# Mutating a nanobody against a DUF2500 protein

A glutamate, flanked by a methionine and a leucine, offered its backbone for pairing along one strand of the target, a DUF2500 domain-containing protein from Bacillota. All structures and binding effects described here were computed, and none was measured.

Target: MRYLYLYSPRLTVDATIVAKRMDITHHHHANPGNAAHHSSSSTCYYVTFQVESGDRMELQVKGNEYGMLVEGDYGKLSFQGTRYLGFERQV

Starting nanobody: QVQLQESGGGLVQAGGSLRLSCAASAANISSFLVGWYRQAPGKERAAAAAALGNTILYAADSVKGRFTISRDNAKNTVYLQMNSLKPEDTAVYYCAAIKYSGGPKEYWGQGTQVTVSS

The two are predicted to dock like this:
């Protein structure tokens, strides 16, 4: 296993959500000898968190989490190395 | 693409000090999360200390008060100052960096040996 998160502690920091984006990649599948072409797409969801120092962290989140993460929300961001673990909004 | 090179390891007596350097090339790492990880013989690699930009985010209980991360952004270099060294600090020390823009990417150095004799 070569993933950095396996060696990294789980960390929690205060953060504000400042941006969100989707990254849509289109795939074209050509099949020799077949008149039909197949295409598909994949979507990655990213949220940018700004910590109190002003540094920004863009992390990949799941699609089912993306809609609940709203720009301007403040709370506690939990992460492990490169891996988003969660965001607990504070009112 | 980002390349990290550790230096400053060596043999030191218990109670001594070393400063490790992690010099980066091909990209500026001033805003990256940089961590020092160590792997002792027969043990798994584990984080010792980490900082995001100039903010220290983590120090393992075994090194708190003894190890300090700092940066020299003009040299694109991150340091680990290691004081009051103990034989149990003997390990290969790795610098690792995470770029959090454009989706997280991780980069590793090749490691530098630190040996603390009693």

Numbering runs sequentially along each chain, not by an antibody scheme. The nanobody's CDR3 met that glutamate, target Glu58, while its framework covered target Leu4 and Tyr7. Each variant was built from, and compared with, the best design so far: the working design.

## Phenylalanine in place of Ser31, glutamate in place of Tyr100

In CDR1, Ser31 grazed target Asp55. In CDR3, Tyr100 rested on target Met57 and Leu59, paired backbones with Glu58 and hydrogen-bonded to Gly81's backbone. Predicted affinity decreased sharply. No reliable pose emerged; a charge probably suited Tyr100's hydrophobic surroundings poorly, though either mutation could have been responsible.

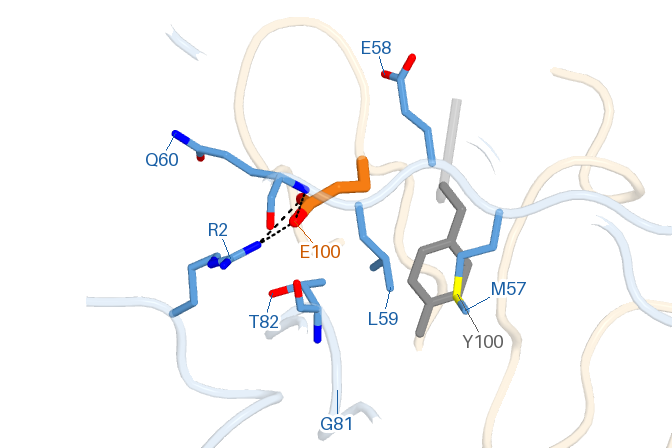
Glutamate (orange) in place of Tyr100 (gray), with target residues including Met57, Glu58 and Leu59 in blue. Throughout, dashed lines are the polar contacts of just the one model drawn; some don't hold up in repeat predictions, and the text doesn't count them.

## Serine in place of Tyr100, tyrosine in place of Pro104

Like Tyr100, Pro104 in CDR3 touched target Leu59; it also met Thr82. Computed binding went far down. Ser100 kept only the backbone pairing and Tyr104 only target Thr82, suggesting lost packing that new CDR2 hydrogen bonds could not offset.

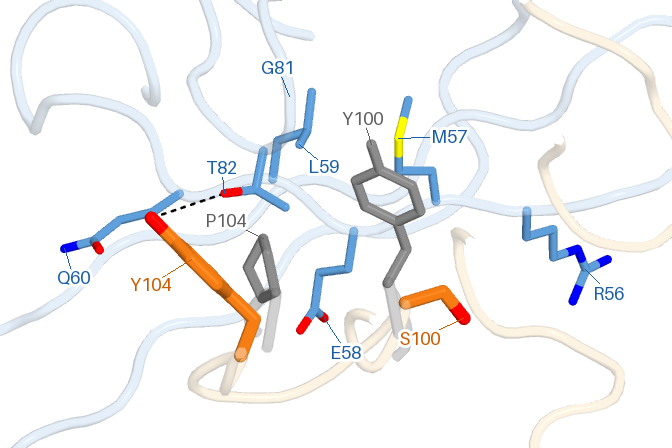
Ser100 and Tyr104 near target Glu58, Leu59 and Thr82.

## Phenylalanine in place of Ala96

Ala96, at the base of CDR3, brushed target Leu4. The mutation was predicted to be deleterious. The ring found no steady partner, and framework Ala47 lost its backbone bond to target Tyr7, perhaps because the bulk shifted the binder.

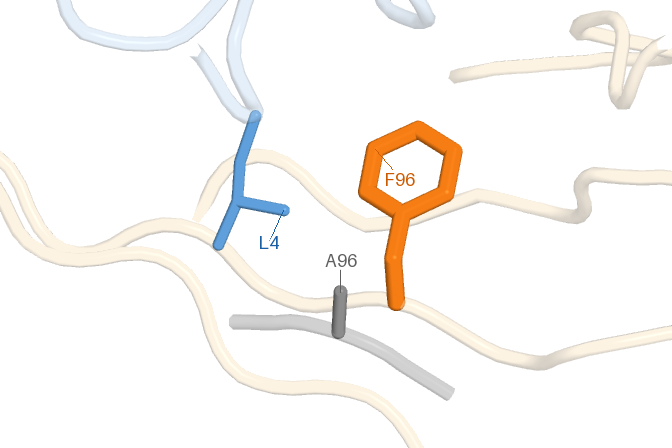
Phe96 with target Leu4.

## Glutamine in place of Tyr100

This time Tyr100, spanning target Met57 and Leu59, changed alone. Predicted affinity decreased. Glutamine touched target Met57 and bonded to Glu58's backbone but missed Leu59 and Gly81; tyrosine's broad ring and hydroxyl apparently fitted better.

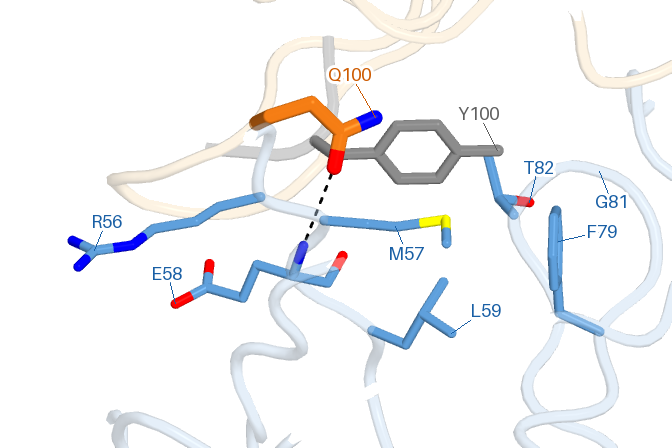
Gln100 near target Met57, Glu58 and Leu59.

## Histidine in place of Gly103

Gly103 in CDR3 hydrogen-bonded through its backbone to target Glu58. Computed binding went down. Histidine bonded to target Tyr46 instead; the loop may have needed glycine's flexibility or small size.

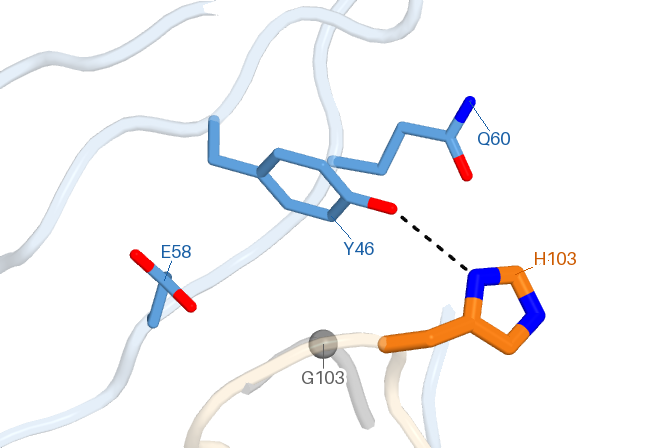
His103 near target Tyr46 and Glu58.

## Arginine in place of Gly53, leucine in place of Tyr100

Gly53 in CDR2 skimmed target Asp55, and Tyr100 bridged target Met57, Leu59 and Gly81. The pair was predicted to be strongly deleterious, leaving no trustworthy pose. Leucine lacks tyrosine's hydroxyl and arginine might have crowded CDR2, but their effects could not be separated.

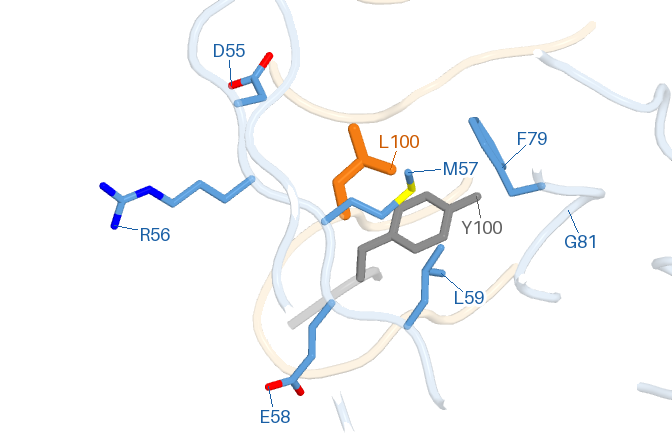
Leu100 with target Met57, Leu59 and Gly81.

## Lysine in place of Ser31, aspartate in place of Thr55, arginine in place of Tyr58

Ser31 and CDR2's Thr55 lightly touched target Asp55 and Ser53, respectively; framework-adjacent Tyr58 lay on target Pro9 and Leu11. Predicted affinity decreased steeply. Without a credible pose, charge against that nonpolar patch was only one possible cause.

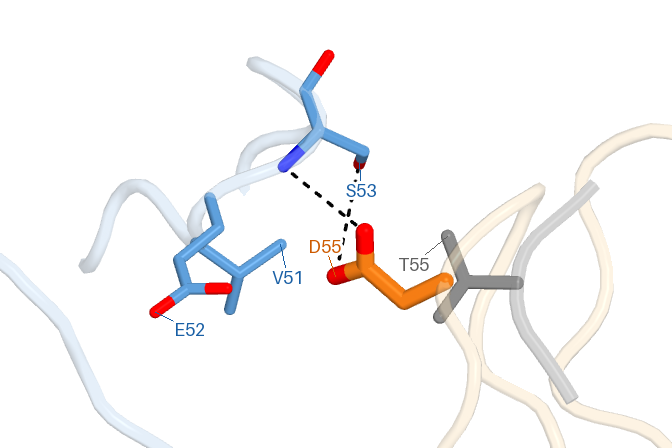
Asp55 of the binder with target Val51, Glu52 and Ser53.

## Tyrosine in place of Leu57

Leu57 in CDR2 sat against target Leu11. Here computed binding went down. Tyrosine made no lasting contact, and binder Leu52 left target Asp55, suggesting that a compact aliphatic side chain fitted better.

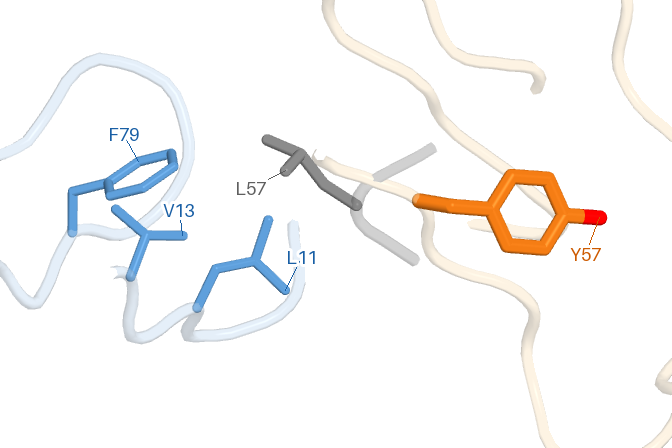
Tyr57 of the binder near target Leu11 and Val13.

## Alanine in place of Pro104

Pro104 leaned on target Leu59 and Thr82. Predicted affinity increased, and this became the working design. Alanine kept only target Thr82, and Gly103 lost its bond to target Glu58. The contacts did not explain the gain; removing proline's rigid ring may have relaxed the loop.

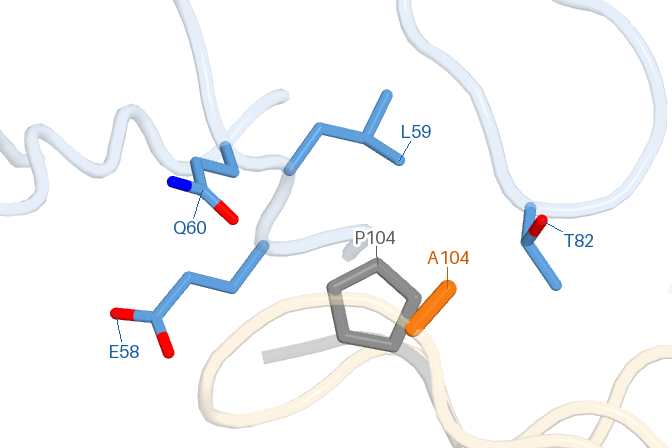
Ala104 near target Leu59 and Thr82.

## Serine in place of Gly102

Gly102 in CDR3 made a backbone hydrogen bond to target Glu58. The mutation was predicted to be deleterious. Serine kept that bond, so the contacts offered no explanation.

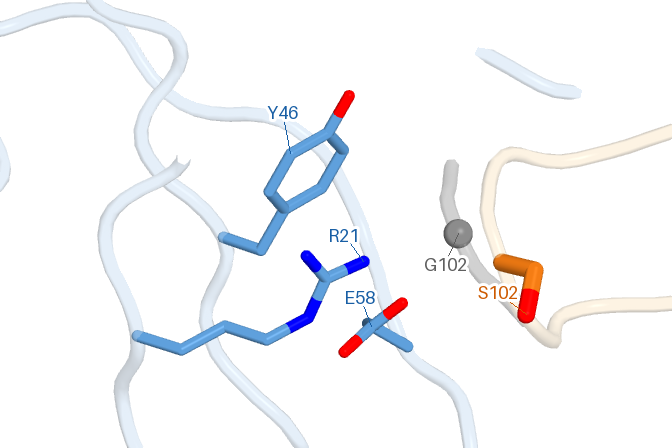
Ser102 near target Arg21, Tyr46 and Glu58.

## Tyrosine in place of Ile98, asparagine in place of Tyr100, tyrosine in place of Gly102

Ile98 in CDR3 contacted target Leu4, Gly81 and Thr82, while Tyr100 and Gly102 both bonded to target Glu58. Computed binding went down substantially. Tyr98 lost target Gly81, Asn100 moved onto target Tyr46 and Glu58, and Tyr102 hardly reached Glu58. Together they probably unseated the loop.

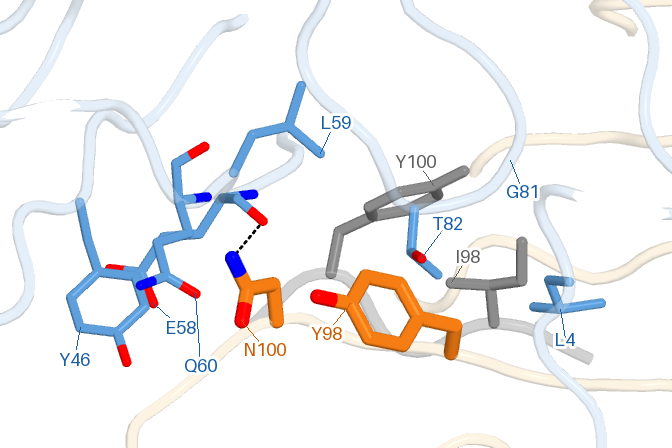
Tyr98 and Asn100 near target Leu4, Tyr46, Glu58 and Thr82.

## Glycine in place of Ser31, methionine in place of Val34, proline in place of Ile56

Ser31 grazed target Asp55; Val34 (CDR1) and Ile56 (CDR2) had no steady target partners. The combination was predicted to be beneficial, and all three mutations joined the working design. Their own contacts were unchanged, but binder Leu52 gained target Val51 and binder Leu57 gained target Val13, hinting at a better-seated CDR2.

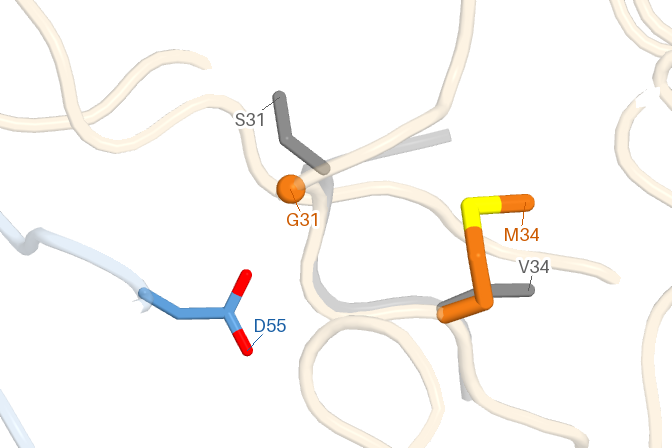
Gly31 and Met34 with target Asp55.

## Asparagine in place of Thr55, tyrosine in place of Ser101, asparagine in place of Gly103

Thr55 skimmed target Ser53, and CDR3's Ser101 and Gly103 both brushed target Glu58. Predicted affinity decreased greatly. Binder Asn55 lost touch, while Tyr101 and Asn103 made only glancing contacts. Such small differences explained little, although losing Gly103 may again have mattered.

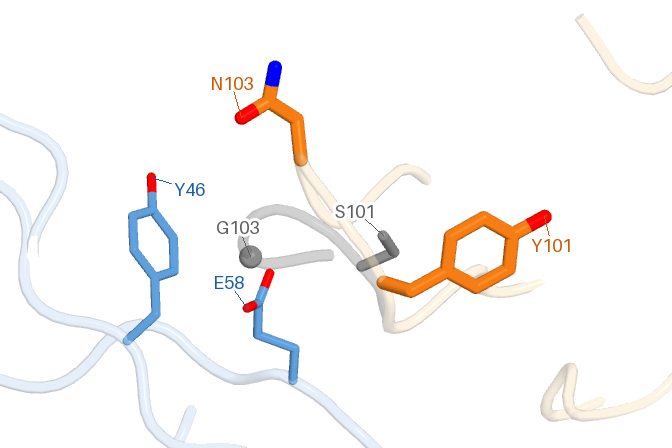
Tyr101 and Asn103 near target Tyr46 and Glu58, with the old binder laid onto the new pose.

## Lysine in place of Gly31, tyrosine in place of Ala96, glycine in place of Ala104

Gly31 and Ala96 lightly touched target Asp55 and Leu4, respectively, and Ala104 rested on target Thr82. Computed binding went down. None of the replacements packed firmly, and binder Leu33 left target Phe79. Ala47 again lost its bond to target Tyr7, casting suspicion on a ring at position 96.

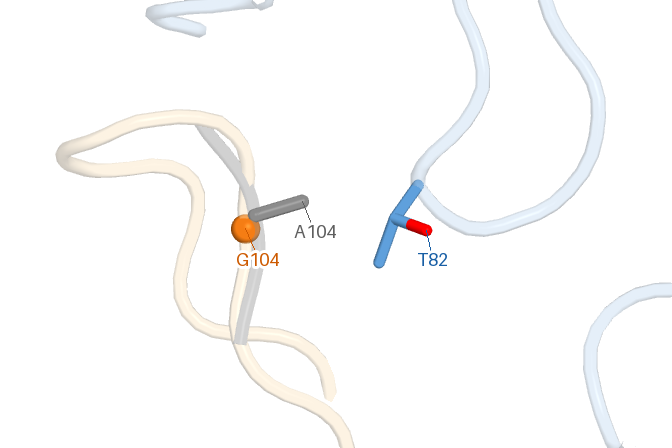
Gly104 with target Thr82.

## Aspartate in place of Lys99, serine in place of Gly102

Lys99 in CDR3 had no steady target contact; Gly102 bonded to target Glu58. Predicted affinity increased, and both mutations were carried forward. Asp99 made no steady contact either and Ser102 only grazed target Arg21 and Glu58, but Gly103 regained its bond to Glu58 and binder Glu106 reached target Tyr3. Since serine alone had been unfavorable, the gain probably depended on Asp99 or the intervening mutations.

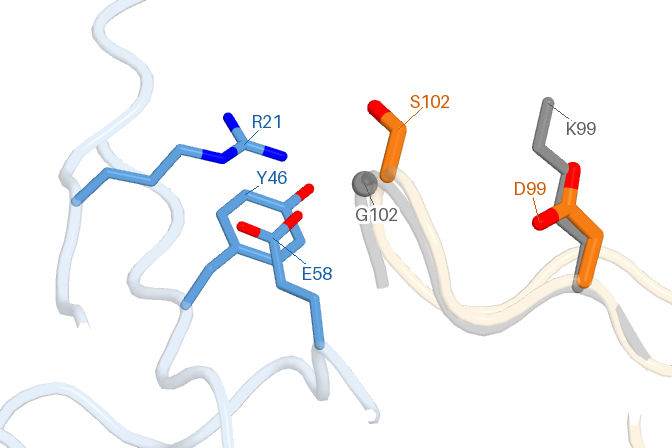
Asp99 and Ser102 with target Arg21, Tyr46 and Glu58.

## Valine in place of Tyr58, leucine in place of Gly103

Binder Tyr58 covered target Pro9 and Leu11, and Gly103 bonded to target Glu58. This variant was predicted to be highly deleterious. Valine kept both partners, whereas leucine traded the bond for packing on target Tyr46. That echoed histidine at position 103, though the smaller valine may also have contributed.

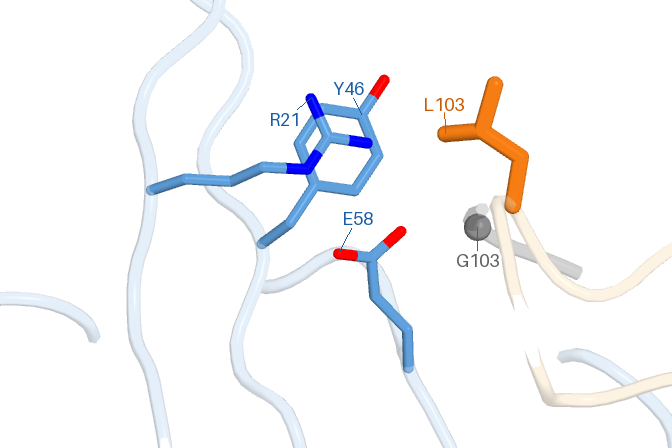
Leu103 near target Tyr46 and Glu58.

## What the predictions favor

The best design carried Gly31, Met34, Pro56, Asp99, Ser102 and Ala104. Its interface was confidently modelled, and its predicted binding far exceeded that of the start.

Final nanobody: QVQLQESGGGLVQAGGSLRLSCAASAANISGFLMGWYRQAPGKERAAAAAALGNTPLYAADSVKGRFTISRDNAKNTVYLQMNSLKPEDTAVYYCAAIDYSSGAKEYWGQGTQVTVSS

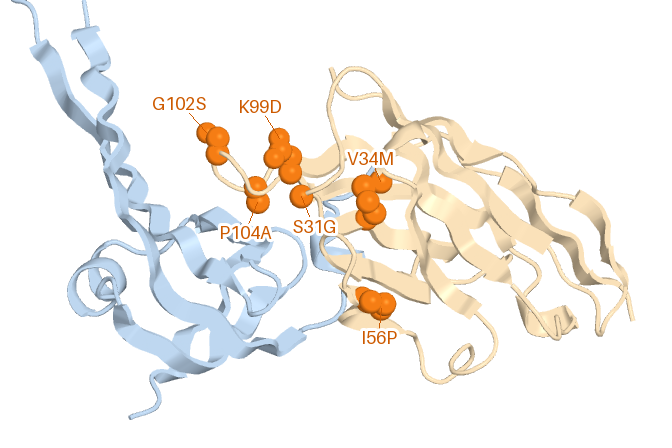
The final complex, with the target pale blue, the binder pale orange and the mutated side chains as orange spheres.

The predictions favored tyrosine at binder position 100, covering target Met57 and Leu59 while bonding to the backbones of Glu58 and Gly81. Nearby, they favored glycine at 103 and alanine over proline at 104. Nonpolar packing also came from binder Leu33, Leu52, Leu57, Tyr58 and Ile98, while framework Tyr37, Arg45, Ala47 and Trp108 held the target's Leu4–Pro9 stretch. Of these, only Leu57 was tested alone.

The predictions argued against smaller or charged replacements for Tyr100, added side chains at 103, and aromatic rings at binder positions 57 and 96. They favored keeping the central contacts and adjusting the loops around them, judging each mutation alongside its neighbors.